Designing a minibinder against the IFI16 HIN-200 domain

The target is a HIN-200 domain of gamma-interferon-inducible protein 16 (IFI16) from Pongo abelii: ATPRRSVLQKGPVIVKVLSTTKPFEYETPEMEKKIMFHATVATQTQFFHVKVLNTSLKEKFNGKKIIIISDYLEYDSLLEVNEESTVSEAGPNQKFEVPNKIINRAKETLKIDILHKQASGNIVYGVFTLHKKTVNQKTTIYKIQDDRGKMDVVGTGQCHNIPCEEGDKLQLYCFRLRKKNQMSTLISEMHSFIQIKKKTN

The starting binder is a helical protein of 93 residues: MEEVYRKILRRLRENPDVTEEKFEMFERAFRAFQRKARALVRRGASSEELRELAKRFMRYIWARFGLYLELTDEEYERLEEQLFRDIEELRGQ

The binder meets the site mainly with helices 2 and 3. On one side, its R28, A29, A32 and Y60 gather around the target stretch from E27 to M31. On the other, its L67 rests on a hydrophobic patch formed by target V154 and I187, while its acidic residues pair with target R176, R178 and K180. All structures and outcomes here are predictions from a structural model, plausible but untested by experiment. Mutations always refer to the binder, and each mutant is built from and compared with the incumbent, the best design so far.

1. A32H and Y60D change an alanine lying against target E30 and a tyrosine spanning target E27, T28 and P29. The mutant is far inferior by the score. The model cannot place it reliably. Trading a broad ring for a short acid near target glutamates is a plausible cause, though the two mutations are not separated.

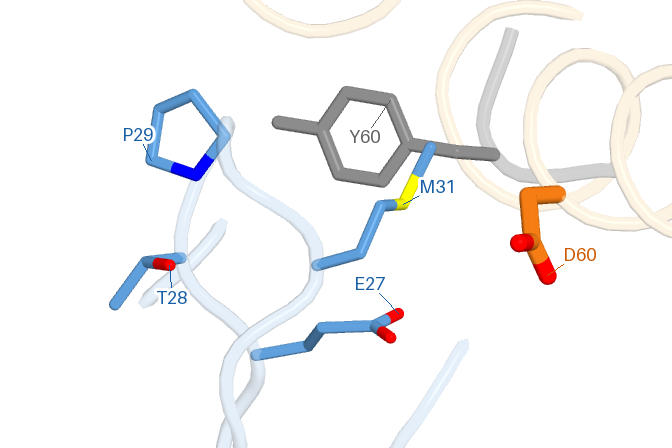
Y60D beside target E27, T28, P29 and M31, with the old side chain gray, the new one orange and target residues blue. Here and below, any dashes link polar atoms that lie close in one sampled model; the discussion ignores those that don't recur across predictions.

2. A29V, Y60W and A63L enlarge three residues: A29 touches target P29, Y60 covers target E27 to P29, and A63 has a backbone hydrogen bond with target T156. By the score, this is far inferior. Again no dependable binding arrangement emerges, perhaps because the interface lacks room for the added bulk.

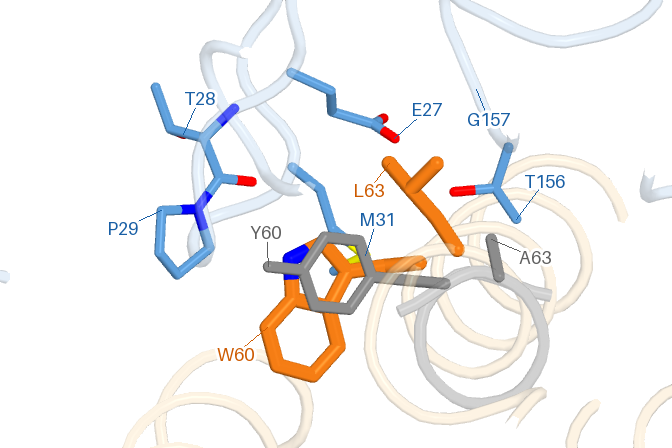
Y60W and A63L with target E27, T28, P29 and T156.

3. D17E lengthens the acid paired with target R178, and R28D reverses the charge of an arginine that touches target P29 and pairs with target E30. The result is far inferior, with no trustworthy placement on the target. Repulsion between binder D28 and target E30 is a likely contributor, but D17E may also matter.

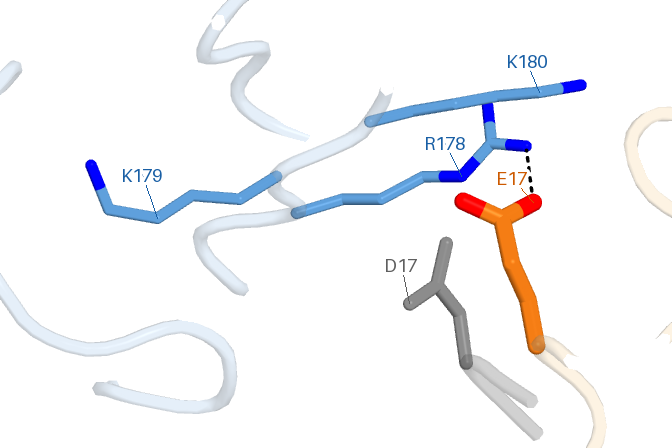
D17E near target R178, K179 and K180.

4. A63E and R64Q alter neighbors on helix 3. A63 has its backbone bond with target T156, and R64 hydrogen-bonds to target T156 and Q158. This mutant is superior by the score and becomes the incumbent. E63 keeps the backbone bond, Q64 only brushes target E189 and M190, and binder R59 gains a salt bridge to target E27. That bridge may offset the cost of putting E63 near the same target acid.

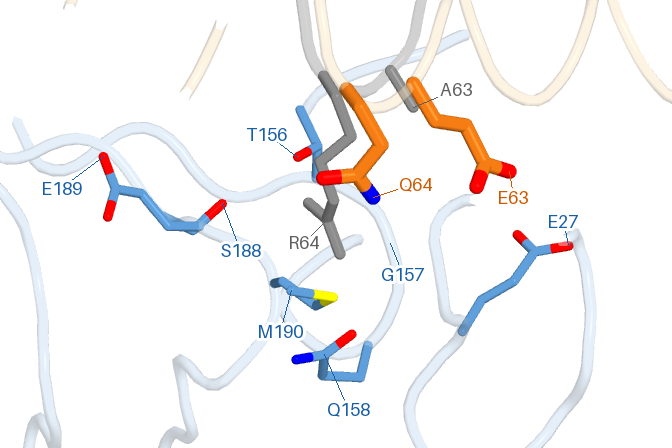
A63E and R64Q among target E27, T156, Q158, E189 and M190.

5. E63L replaces the glutamate beside target E27 and T156, while L67D replaces the leucine on target V154 and I187. The score rates the pair far inferior. L63 lies against target G157, and D67 just grazes target K138, T139 and V154. A short, charged side chain probably suits this hydrophobic patch poorly, since burying a charge means stripping away its water.

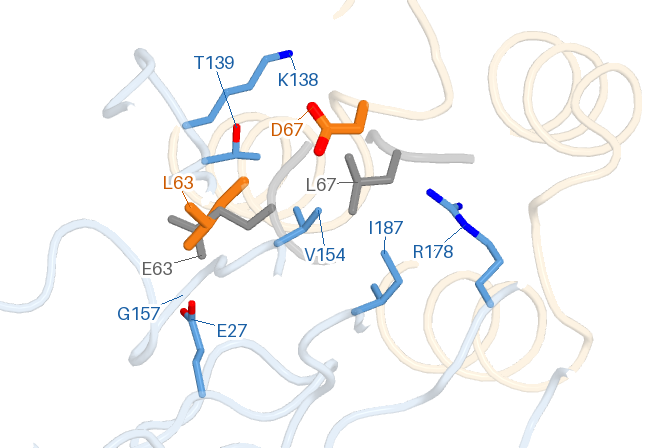
E63L and L67D with target K138, V154, G157 and I187.

6. F57Y adds a hydroxyl to a ring that skims target M31, and L67Q puts an amide in place of the leucine on target V154 and I187. Superior by the score, both mutations are carried forward. Y57 remains peripheral, while Q67 preserves the packing and adds a backbone hydrogen bond with target R178. Glutamine is neutral and longer than aspartate, which may let it cover the patch despite its polar tip.

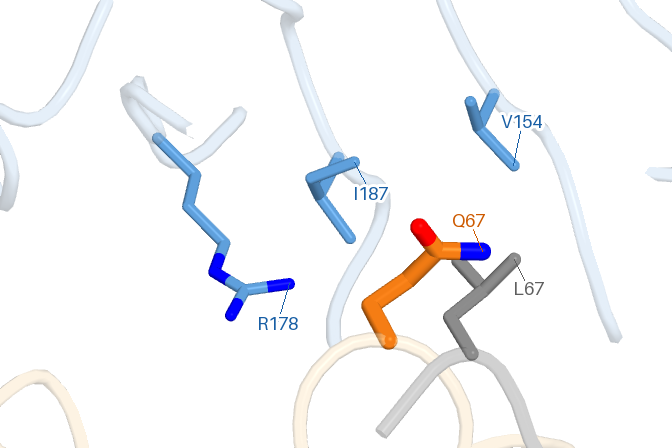
L67Q with target V154, R178 and I187.

7. R56L and R59Y remove two arginines, the first lightly touching target M31 and the second paired with target E27. The mutant proves far inferior. L56 settles against target M31, but Y59 finds no lasting partner, and the binder shifts. Losing positive charge near target E27 may be responsible.

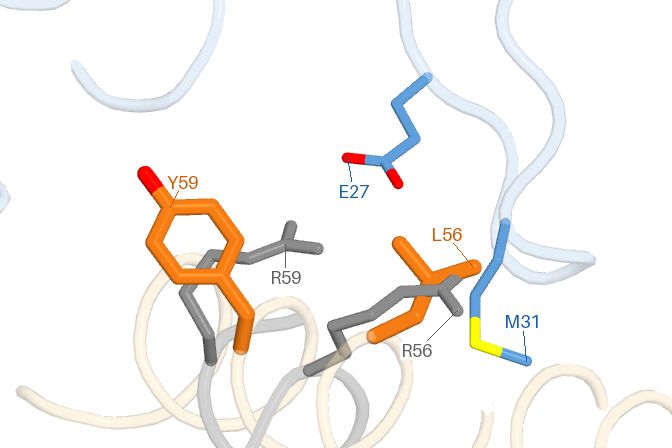
R56L and R59Y near target E27 and M31.

8. A32H and Y68W enlarge residues touching target E30 and R178, respectively. The score is essentially level, so the incumbent stays. H32 hydrogen-bonds to the backbone of target E30 and W68 rests on target I187, but contacts lost with target E189 and M190 may cancel any gain. Since histidine is tolerated here, Y60D looks the likelier culprit in mutant 1.

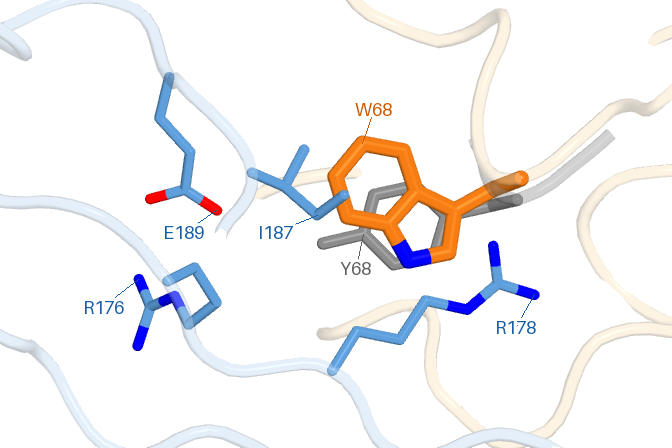
Y68W among target R176, R178, I187 and E189.

9. K22H changes a lysine paired with target E189, while E27D and R78E change binder residues with no persistent target contact. The trio is slightly superior by the score and becomes the incumbent. H22 now hydrogen-bonds to target E189 in place of the salt bridge. The contacts do not explain the small gain.

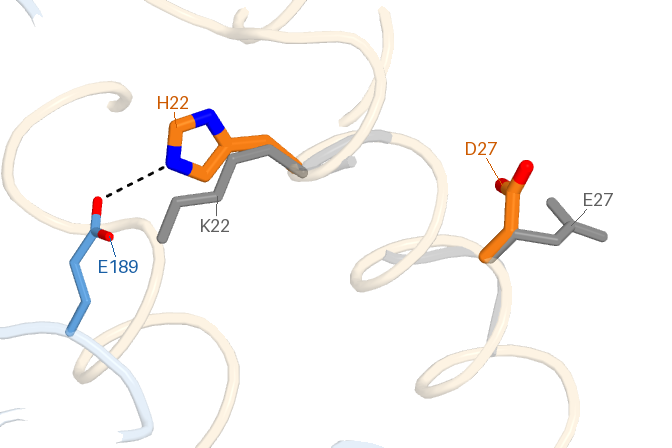
Binder mutations K22H and E27D with target E189.

10. A32S adds a hydroxyl next to target E30, and R56K swaps the arginine grazing target M31 for lysine. The score hardly moves, and neither is kept. S32 still touches target E30, and K56 leans on target M31 as binder K36 leaves it. These conservative changes seem mostly to trade contacts.

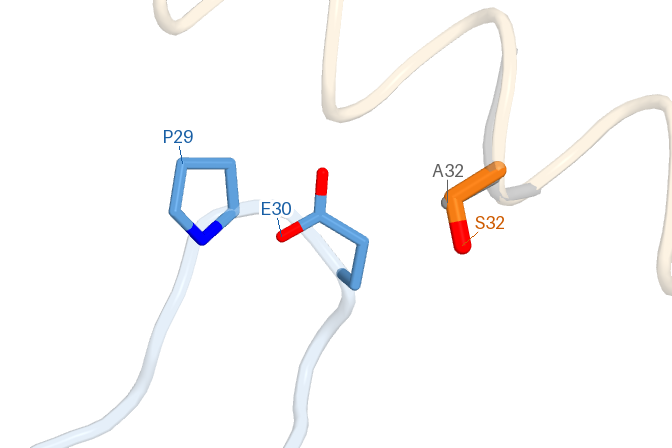
A32S beside target P29 and E30.

11. D17M, R28K and R59Q alter three charged residues. D17 bonds to target S120 and R178, R28 engages target P29 and E30, and R59 now only skims target K138. This combination is far inferior. The binder shifts, M17 lands on target K180, T185 and I187, K28 retains only target P29, and Q59 has no stable partner. Losing the salt bridges on both sides of the site probably loosens the arrangement.

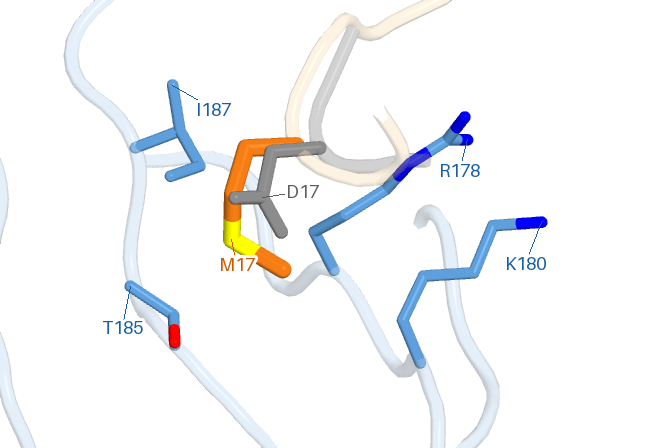
D17M with target R178, K180, T185 and I187, the old binder overlaid on the new pose.

12. E24D, E63T and Q67W change an acid paired with target R5, the glutamate on target T156, and the glutamine on target V154 and I187. By the score, the mutant is inferior. Yet all three positions keep those partners, and W67 also reaches target T185. The contacts offer no clear explanation, although binder Q64 loses its packing against target M190.

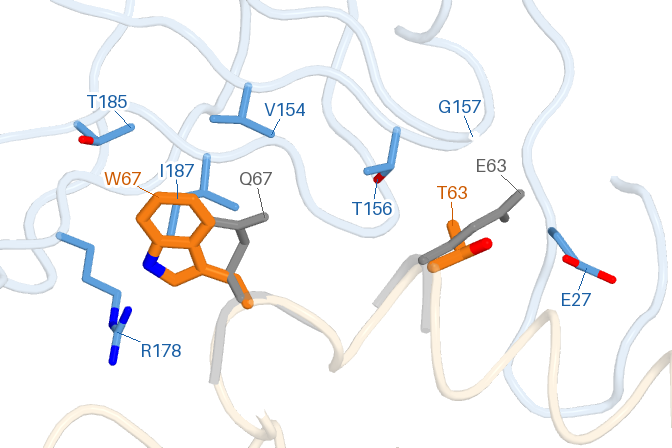
E63T and Q67W with target V154, T156, R178, T185 and I187.

13. E63D and Q64N shorten the residues on target T156 and M190 by one carbon each. The outcome is a near tie, leaving the incumbent in place. D63 holds target T156 and adds G157, while N64 loses the hydrogen bond to the backbone of target M190. Gains and losses may simply balance.

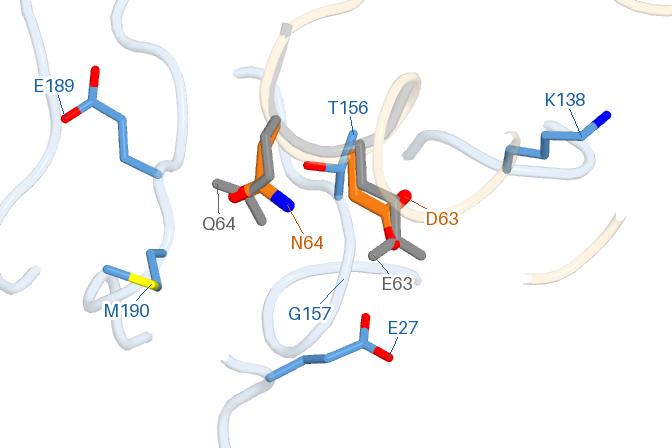
E63D and Q64N with target T156, G157, E189 and M190.

14. R59Y replaces the arginine brushing target K138, and Q64K replaces the glutamine bonded to the backbone of target M190. The score marks this mutant far inferior. Y59 lies against target K138, but K64 only grazes target Q158 and M190, and binder E63 lets go of target T156. Either mutation could be at fault: R59Y also appears in mutant 7, and position 64 may prefer a neutral amide.

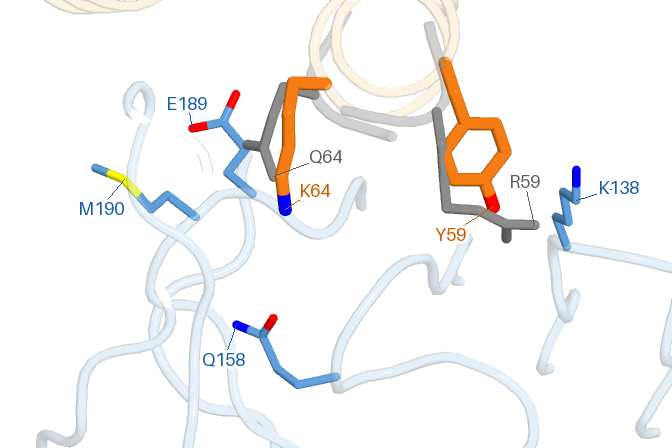
R59Y and Q64K with target K138, Q158, E189 and M190.

15. M25I puts a branched side chain where methionine touches target P29 and M190, and A32S changes the alanine on target E30. The mutant is superior by the score and takes over as incumbent. Both positions keep their partners, and binder Y68 gains contact with target I187. The stiffer isoleucine may steady the packing, and A32S brings no evident gain in mutant 10, but neither mutation is tested alone.

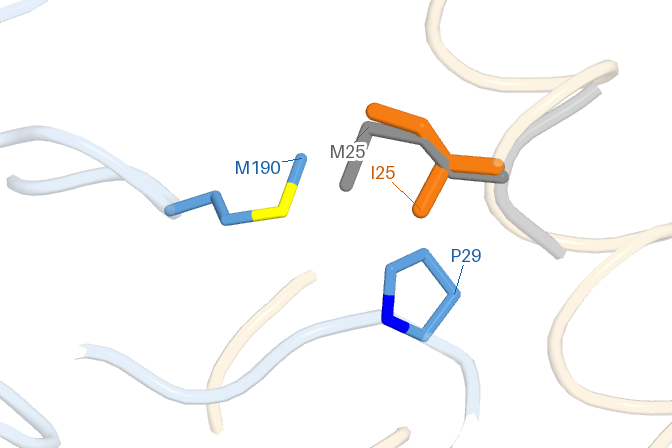
M25I with target P29 and M190.

Mutant 15 is the best overall and far superior to the start by the score. It carries K22H, M25I, E27D, A32S, F57Y, A63E, R64Q, L67Q and R78E, and its interface is predicted with confidence.

Its sequence is: MEEVYRKILRRLRENPDVTEEHFEIFDRAFRSFQRKARALVRRGASSEELRELAKRYMRYIWEQFGQYLELTDEEYEELEEQLFRDIEELRGQ

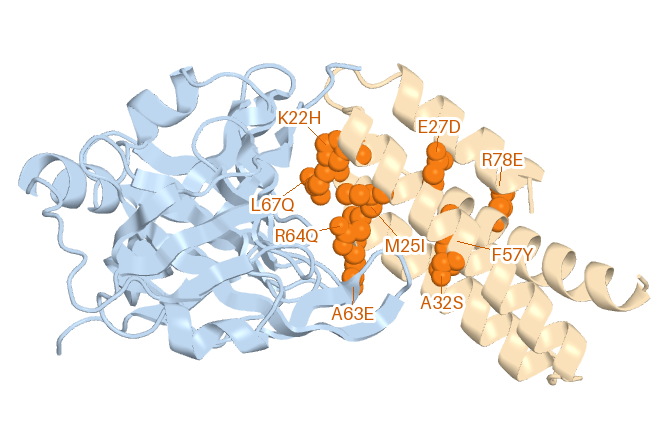
The final complex, with the target pale blue, the binder pale orange and side chains that differ from the start as orange spheres.

For this target, the predictions favor moderately sized packing residues flanked by complementary charges. Around target E27 to M31, they favor a binder with tyrosine at 60, alanine at 29 and a hydrophobic residue at 25 that spans target P29 and M190. Position 32 is more forgiving, accepting alanine, serine or histidine. Along helix 3, they favor an acid at 63 by target T156, a neutral amide at 64 by target M190, and glutamine or leucine at 67 over target V154 and I187. The modelled salt bridges join binder D17, R28, R59 and E70 to target R178, E30, E27 and K180, respectively.

The predictions disfavor designs that replace binder D17, R28, R59 or Y60, or that put leucine at 63, lysine at 64, or aspartate or tryptophan at 67. Each of these warnings comes from mutations made in combination, so blame for any single one remains an inference.